# Side-chain swaps in a minibinder against a DUF1330 protein

The binder covered a patch of a Flavobacteriaceae DUF1330 domain-containing protein where a helical stretch met neighbouring strands. The helical side offered methionines, a phenylalanine and a proline among lysines and a glutamine, while the strands mixed nonpolar and charged groups.

Target sequence: MGSNTKETDRQFILKHLEAKSHTEINTEQLRAFSLLPMDKPVVMLNLLKFKETVIETGLTGAESYKNYMKAAMPYFQKANAEILYMGKPQRTLIGPENETLWDKILLIKYNTVADFLGMVKAEGYPSHLRDQALLDSRLIQCD

Starting binder, with 65 residues and three helices: MSERFRELLLELYEKLIRNNFEEEGEEVSDEEVAELAEESFRWFYGMFAWVFDDEDEVEEYIKKL

Computed backbone of the complex, before any changes:
Amino acid sequence: MGSNTKETDRQFILKHLEAKSHTEINTEQLRAFSLLPMDKPVVMLNLLKFKETVIETGLTGAESYKNYMKAAMPYFQKANAEILYMGKPQRTLIGPENETLWDKILLIKYNTVADFLGMVKAEGYPSHLRDQALLDSRLIQCD
Amino acid sequence: MSERFRELLLELYEKLIRNNFEEEGEEVSDEEVAELAEESFRWFYGMFAWVFDDEDEVEEYIKKL
Repeated sequence: MGSNTKETDRQFILKHLEAKSHTEINTEQLRAFSLLPMDKPVVMLNLLKFKETVIETGLTGAESYKNYMKAAMPYFQKANAEILYMGKPQRTLIGPENETLWDKILLIKYNTVADFLGMVKAEGYPSHLRDQALLDSRLIQCD
Repeated sequence: MSERFRELLLELYEKLIRNNFEEEGEEVSDEEVAELAEESFRWFYGMFAWVFDDEDEVEEYIKKL
């Protein structure tokens, strides 16, 4: 048989599993990031897609993300975070038709790699509130 | 955003700075806090305006800091 229906179904399933949500830090990339000079300035691009409803809270993802930001504010300040840009994507002019219209973009500068790492590793940093709010996300080192 | 709302957000930011110094066991003058806030507040303003709905919410948050 030139085309196996089971194999075609398997490839379809695997492809959809590969499109799964991403809200947690990639361990391999974090390891590579941690090898950078600790005093290097860092710019992070956040692409955020909010859940419609967060089961744990009964709130929308956007409302829950705002609650995360309120809880994280002291950590952001301590890490010398600077919000260079914040906005809501409106339209994709070049790209796959339905790939991502992200709900929110944040471009954040930290004075140093050490500041960013200190923030995300801090006891009490509310990473679980961030993860709860998001259907999908990207955290991309831009500089 | 009203001038009062902006003033409350600046007060919030100054308290975050002051609390950070206290956590480190360090002293800081009111003048030093004001200078640090003036240099960096603009980078937080958009986020504050997005996450807080009104002046009352900011006031309540400040009390809990």

All structures and outcomes here were computed, and none was measured at the bench. Each step applied one or more swaps to the working design, the best binder up to that point, and was judged against it. Swaps always refer to binder residues.

## Step 1: G46V/F48L/F52W/E57W

For this binder, G46V/F48L/F52W/E57W was predicted to hinder binding severely. The binder's Phe48 and Phe52 had rested against target Met73, and its Glu57 had formed a salt bridge with target Lys70, which tryptophan cannot do. No reliable complex emerged, so the four swaps could not be weighed separately.

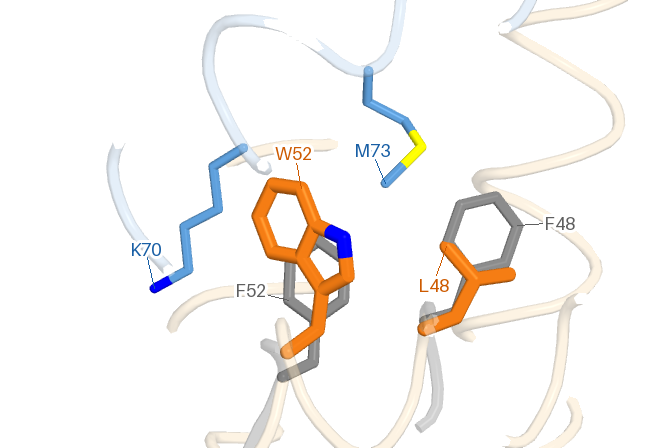
F52W and F48L near target Lys70 and Met73, with old side chains in gray, new ones in orange and target residues in blue. Here and below, any dashes link polar atoms that lie close in one sampled model; the text counts only contacts that most of the models share.

## Step 2: Y13F

Variant Y13F came out as affinity-lowering in the prediction. Either ring at this helix 1 position only grazed target Gln77, so the local contacts did not explain the cost of removing the hydroxyl. Helix 2 lost packing against target Phe50, Met73 and Leu84, perhaps through a small shift in the pose.

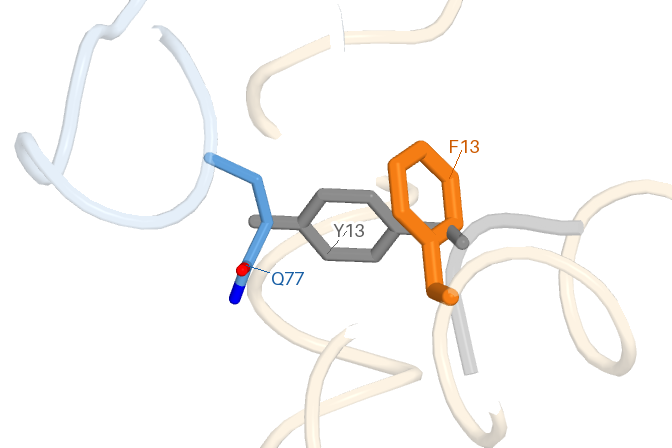
Y13F beside target Gln77.

## Step 3: E23D

When introduced into this binder, E23D had essentially no predicted effect on binding. Glutamate and the shorter aspartate both lay at the fringe of target Lys78, suggesting that little depended on this side chain's reach. The working design kept Glu23.

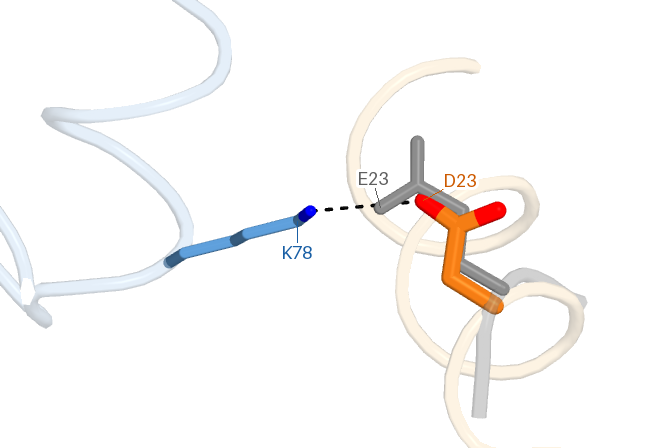
E23D beside target Lys78.

## Step 4: W43K

For this binder, W43K was predicted to be roughly binding-neutral. In helix 2, lysine preserved the packing on target Glu82 and the backbone-to-backbone hydrogen bond with target Ile83, a bond that needs no particular side chain. Contact with target Leu84 was lost, along with some packing by binder Met47 and Val51, apparently at little cost. Trp43 stayed.

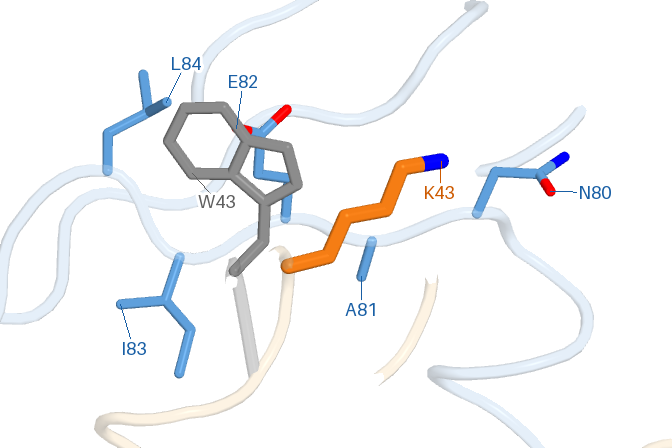
W43K beside target residues Asn80 through Leu84.

## Step 5: N20H/E23Q/W43Y/E57I

Variant N20H/E23Q/W43Y/E57I was computed to be strongly affinity-lowering, and it had no dependable pose. Binder Asn20 and Glu23 had been peripheral, and position 43 had accepted lysine. Losing Glu57's charge pairing with target Lys70 was therefore a plausible cause, though it was not tested alone.

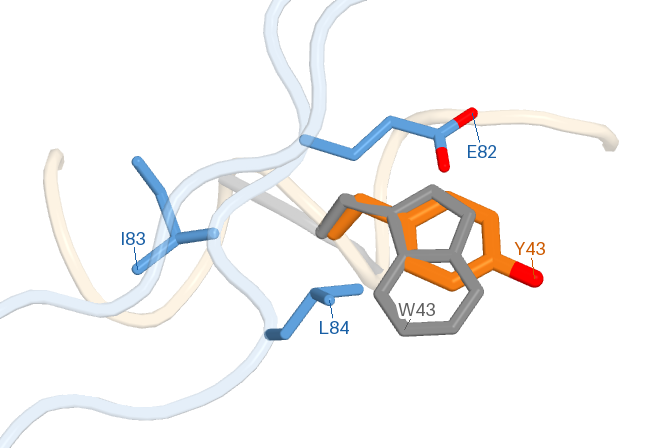
W43Y laid onto the earlier design's pose, near target Glu82, Ile83 and Leu84.

## Step 6: F52H

When introduced into this binder, F52H greatly impaired predicted binding. Phe52, in the loop after helix 2, had packed against target Lys70 and Met73, and with histidine there the complex could not be modelled with confidence. A smaller, more polar ring probably made a poor cover for the methionine and the lysine's hydrocarbon stem.

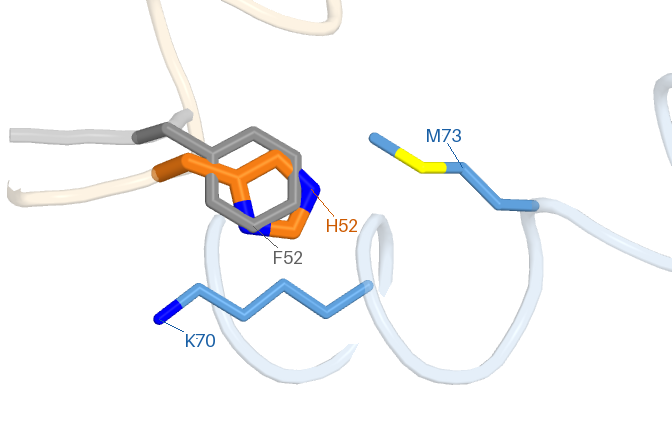
F52H near target Lys70 and Met73.

## Step 7: L16E/N20Y/W43N/G46L

For this binder, L16E/N20Y/W43N/G46L was expected to hinder binding badly. It put a charge where binder Leu16 had met target Pro74 and Gln77, and added bulk at Gly46, close to target Met86. Either might have hurt, but there was no trustworthy pose to inspect.

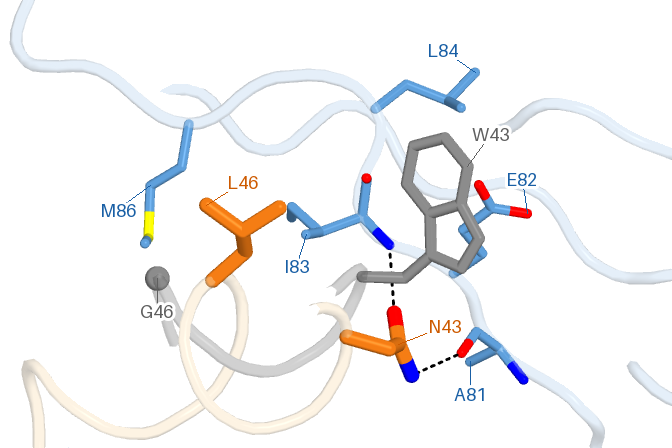
W43N and G46L near target Ala81 through Leu84 and Met86.

## Step 8: L16F/E23K/W50F/Y61F

Variant L16F/E23K/W50F/Y61F was predicted to lower affinity sharply, leaving the binder's placement uncertain. Binder Trp50 had lain among target Phe50, Tyr65, Lys66, Met86 and Lys104. In helix 3, Tyr61 had hydrogen-bonded to the backbone of target Lys70, and phenylalanine lacks the hydroxyl for that. No single swap could be blamed.

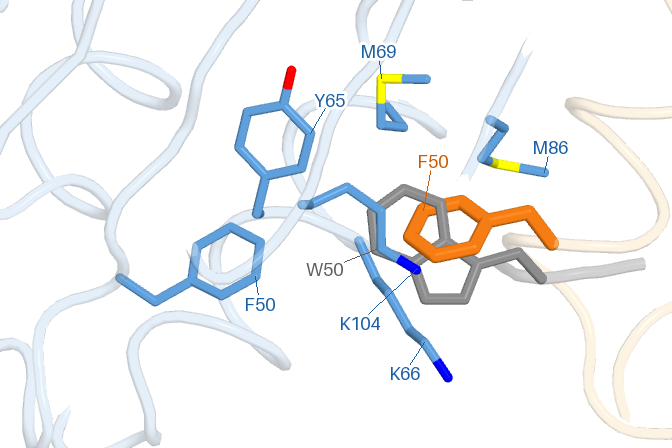
W50F among target Phe50, Tyr65, Lys66, Met69, Met86 and Lys104.

## Step 9: E23I/E24I/G46W/F52W

When introduced together, E23I/E24I/G46W/F52W heavily impaired modelled binding, and no convincing complex formed. Two binder glutamates near target Lys78 became nonpolar, while positions 46 and 52 took the bulkiest side chain. Crowding near target Met86 or Met73 was one possible explanation.

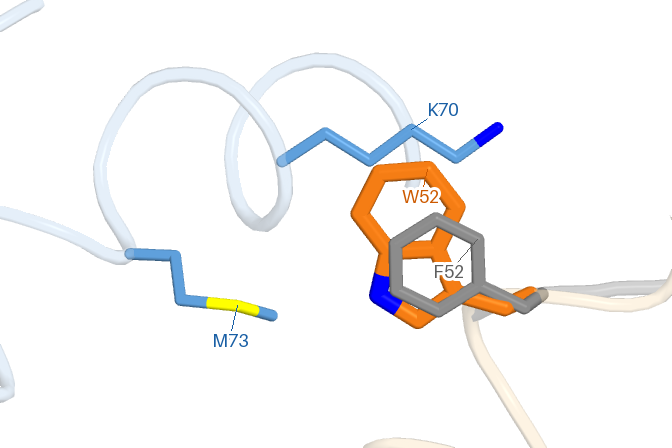
F52W near target Lys70 and Met73.

## Step 10: L16I/F44L/M47L/V51A

For this binder, L16I/F44L/M47L/V51A was predicted to help binding greatly, and it became the working design. Ile16 met target Met73 and Pro74, where leucine had met Pro74 and Gln77. Leu44 traded target Phe76 for Ile83 while keeping Ala81. Leu47 retained target Met69, Phe76 and Ile83 but gave up Met73, and Ala51 touched only target Lys70.

Unchanged binder residues gained partners too. Asn20 hydrogen-bonded to target Gln77 and the Pro74 backbone, and Asp53 formed a salt bridge with target Lys66. More compact nonpolar side chains may have let the helices settle closer, although the credit belonged to the whole set.

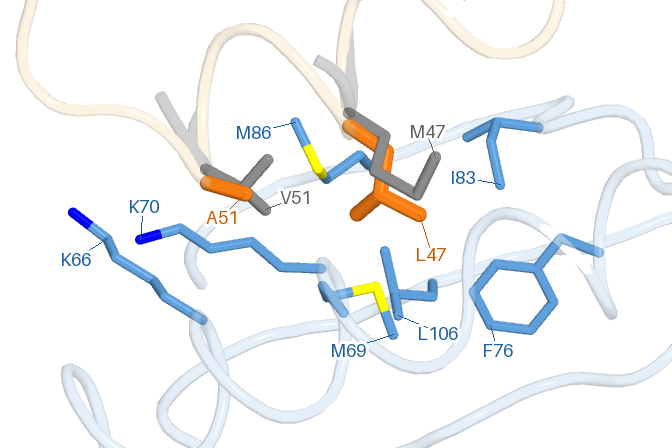
M47L and V51A among target Lys66, Met69, Lys70, Phe76, Ile83, Met86 and Leu106.

## Step 11: W43R/G46F/A51Y/Y61Q

Variant W43R/G46F/A51Y/Y61Q was modelled as strongly affinity-lowering. Arg43 added hydrogen bonds to target Asn111 and the Asn80 backbone, and both new rings reached target Met86. However, Gln61 lacked the tyrosine's bond to the target Lys70 backbone, and binder Trp50 lost target Tyr65 and Lys66. The added bulk may have disturbed the seating of helix 2 despite the new contacts.

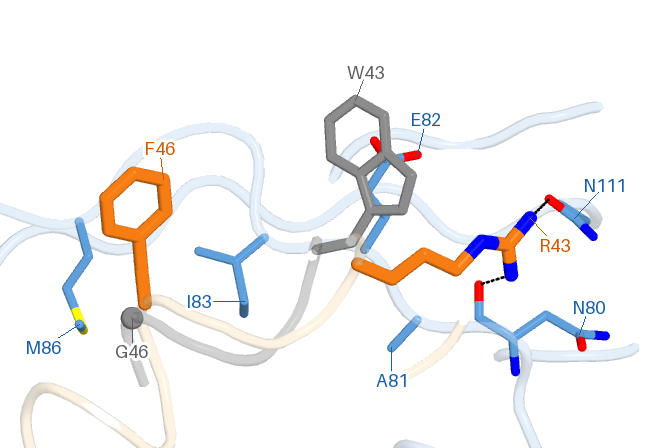
W43R and G46F near target Asn80 through Ile83, Met86 and Asn111.

## Step 12: N20W/L47Y/A51W/F52Q

When introduced into the working design, N20W/L47Y/A51W/F52Q severely impaired predicted binding and gave no credible pose. The set replaced Asn20's hydrogen-bonding amide, enlarged two target-facing residues of helix 2, and made position 52 polar beside target Met73. Any of these could have contributed.

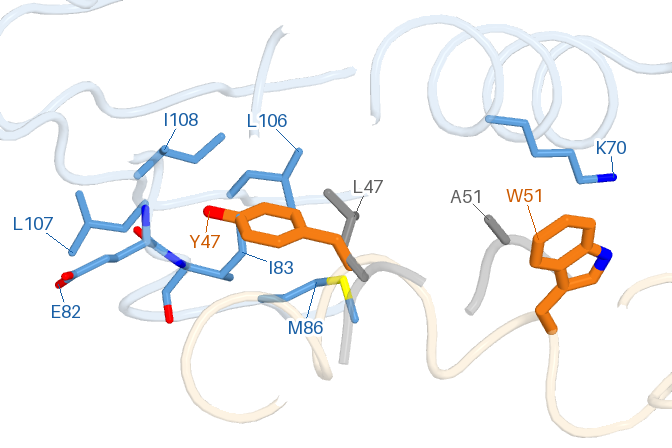
L47Y and A51W laid onto the earlier design's pose, with target Lys70, Glu82, Ile83, Met86 and Leu106 through Ile108.

## Step 13: A51W

For this binder, A51W alone was computed to hinder binding drastically. Alanine had sat against target Lys70, whereas the tryptophan variant could not be placed reliably. There was probably too little room against the target helix for so large a ring.

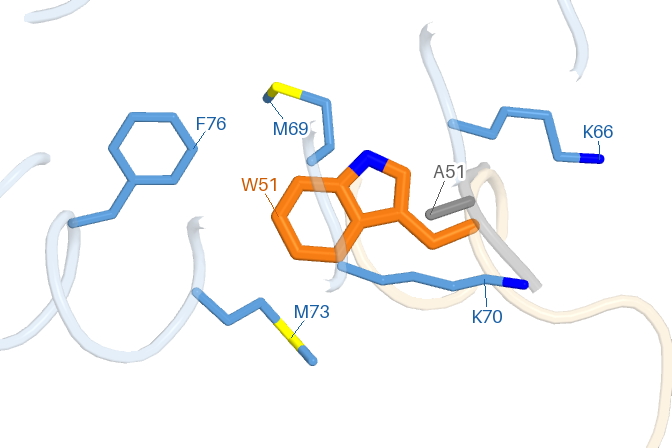
A51W among target Lys66, Met69, Lys70, Met73 and Phe76.

## Step 14: E24A/G46D/F48R/W50F

Variant E24A/G46D/F48R/W50F was predicted to lower affinity steeply. Binder Glu24 by now had a salt bridge with target Lys78, which alanine could not keep, and Asp46 and Arg48 brought charges near target Met86 and Met73. With no secure pose, these remained only candidate causes.

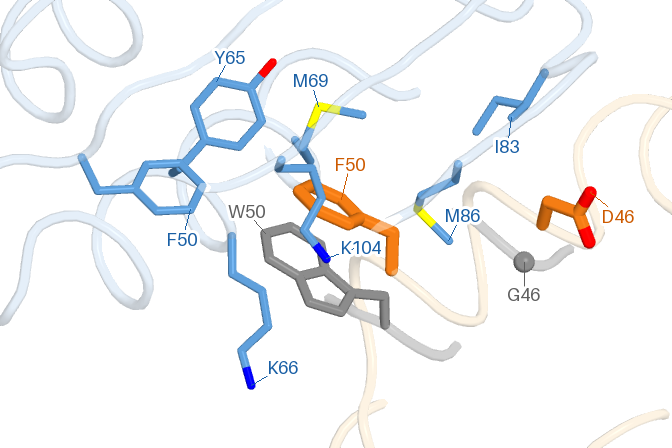
W50F and G46D among target Phe50, Tyr65, Lys66, Met69, Ile83, Met86 and Lys104.

## Step 15: W43Y/G46H/L47G/F52N

When introduced together, W43Y/G46H/L47G/F52N greatly impaired computed binding, with the pose left unresolved. Glycine removed the side chain covering target Met69, Phe76 and Ile83, and asparagine replaced the ring on target Met73. Lost nonpolar packing was a likely contributor.

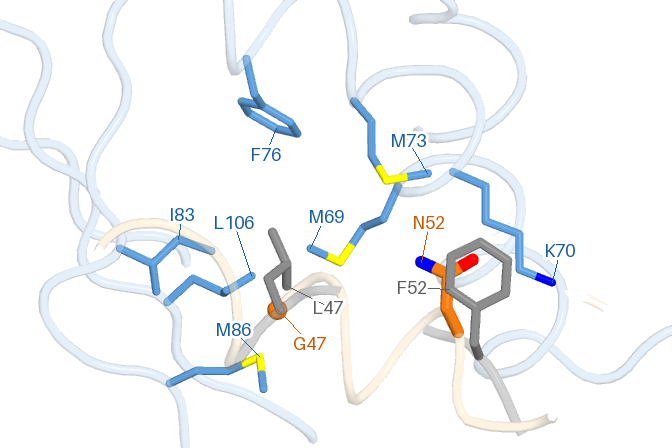
L47G and F52N among target Met69, Lys70, Met73, Phe76, Ile83, Met86 and Leu106.

## Step 16: W50E

For this binder, W50E was predicted to help binding, and it was carried forward. Glutamate gave up the tryptophan's contacts with target Tyr65 and Lys66, kept target Met86, and formed a salt bridge with target Lys104. Binder Leu44 also reached target Phe76, and Ala51 met target Met69. Pairing with the lysine's charge, perhaps aided by the smaller size, seemed to outweigh the lost aromatic packing.

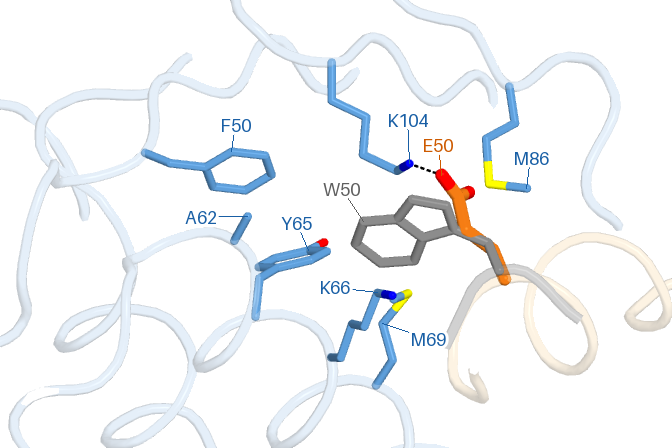
W50E among target Phe50, Ala62, Tyr65, Lys66, Met69, Met86 and Lys104.

## Step 17: I17G/L47Y/E50L/A51I

Variant I17G/L47Y/E50L/A51I was modelled as strongly affinity-lowering and lacked a reliable pose. It removed both binder Ile17's side chain from target Gln77 and the charge facing target Lys104. Positions 47 and 51 also grew, possibly crowding target Met69, but the effects were inseparable.

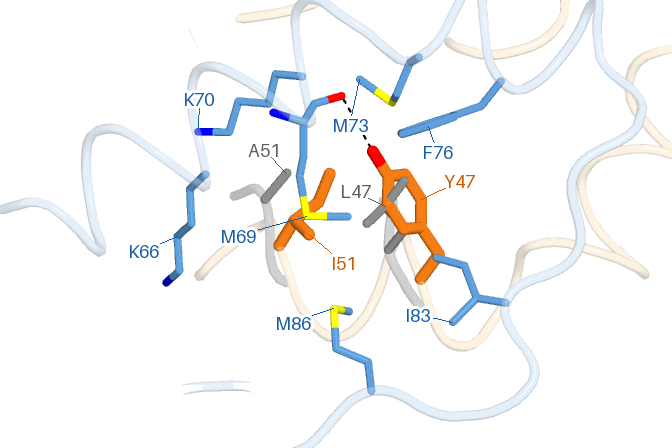
L47Y and A51I among target Lys66, Met69, Lys70, Met73, Phe76, Ile83 and Met86.

## Step 18: I17V/G46L/L47S/A51G

When introduced into the working design, I17V/G46L/L47S/A51G severely impaired predicted binding, and the pose was again uncertain. Serine offered little to the nonpolar patch around target Phe76, and glycine removed the methyl touching target Met69 while possibly loosening helix 2. Neither swap was isolated.

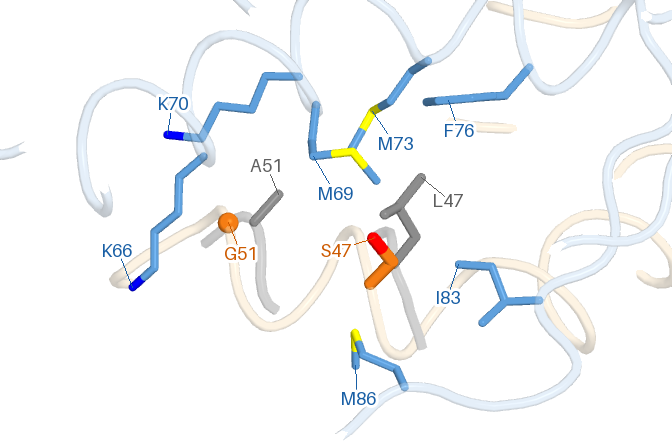
L47S and A51G among target Lys66, Met69, Lys70, Met73, Phe76, Ile83 and Met86.

## The final design

The best design was the one from step 16, carrying L16I/F44L/M47L/V51A/W50E. Its interface was modelled with confidence, and its predicted binding was far better than that of the starting binder.

Final sequence: MSERFRELLLELYEKIIRNNFEEEGEEVSDEEVAELAEESFRWLYGLFAEAFDDEDEVEEYIKKL

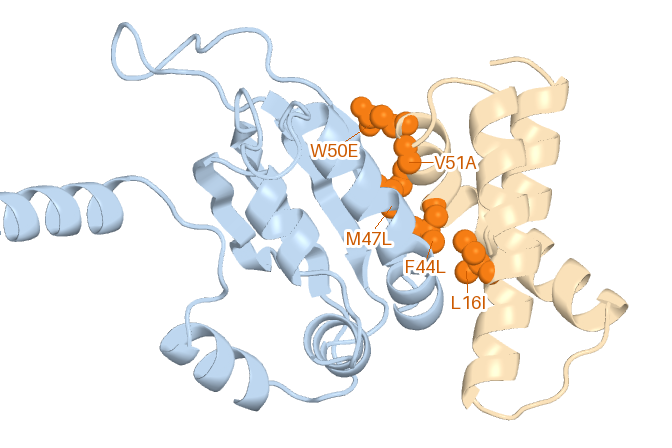
The whole final complex, with the target in pale blue, the binder in pale orange and side chains that differ from the start as orange spheres.

## What this target wanted from a binder

The predictions favored a compact nonpolar centre. Binder Leu44 and Leu47 covered target Phe76 and Ile83, Ile16 met target Met73 and Pro74, and Ala51 fitted against target Met69, although these four were only ever gained together. Binder Phe48 and Phe52 laid rings over target Met73.

Around that centre, the best model paired acids with the target's lysines: Glu24 with Lys78, Glu50 with Lys104, Asp53 with Lys66 and Glu57 with Lys70. Only Glu50 was supported by a single swap. Binder Asn20 and Tyr61 supplied side-chain hydrogen bonds, while position 43 bonded through its backbone and tolerated lysine in the starting binder.

The clearest things to avoid, in the predictions, were tryptophan at binder position 51, histidine at 52 and, less severely, phenylalanine at 13. Every variant that replaced Gly46 or Leu47 also fared badly, but always with other swaps present, so that warning was less certain.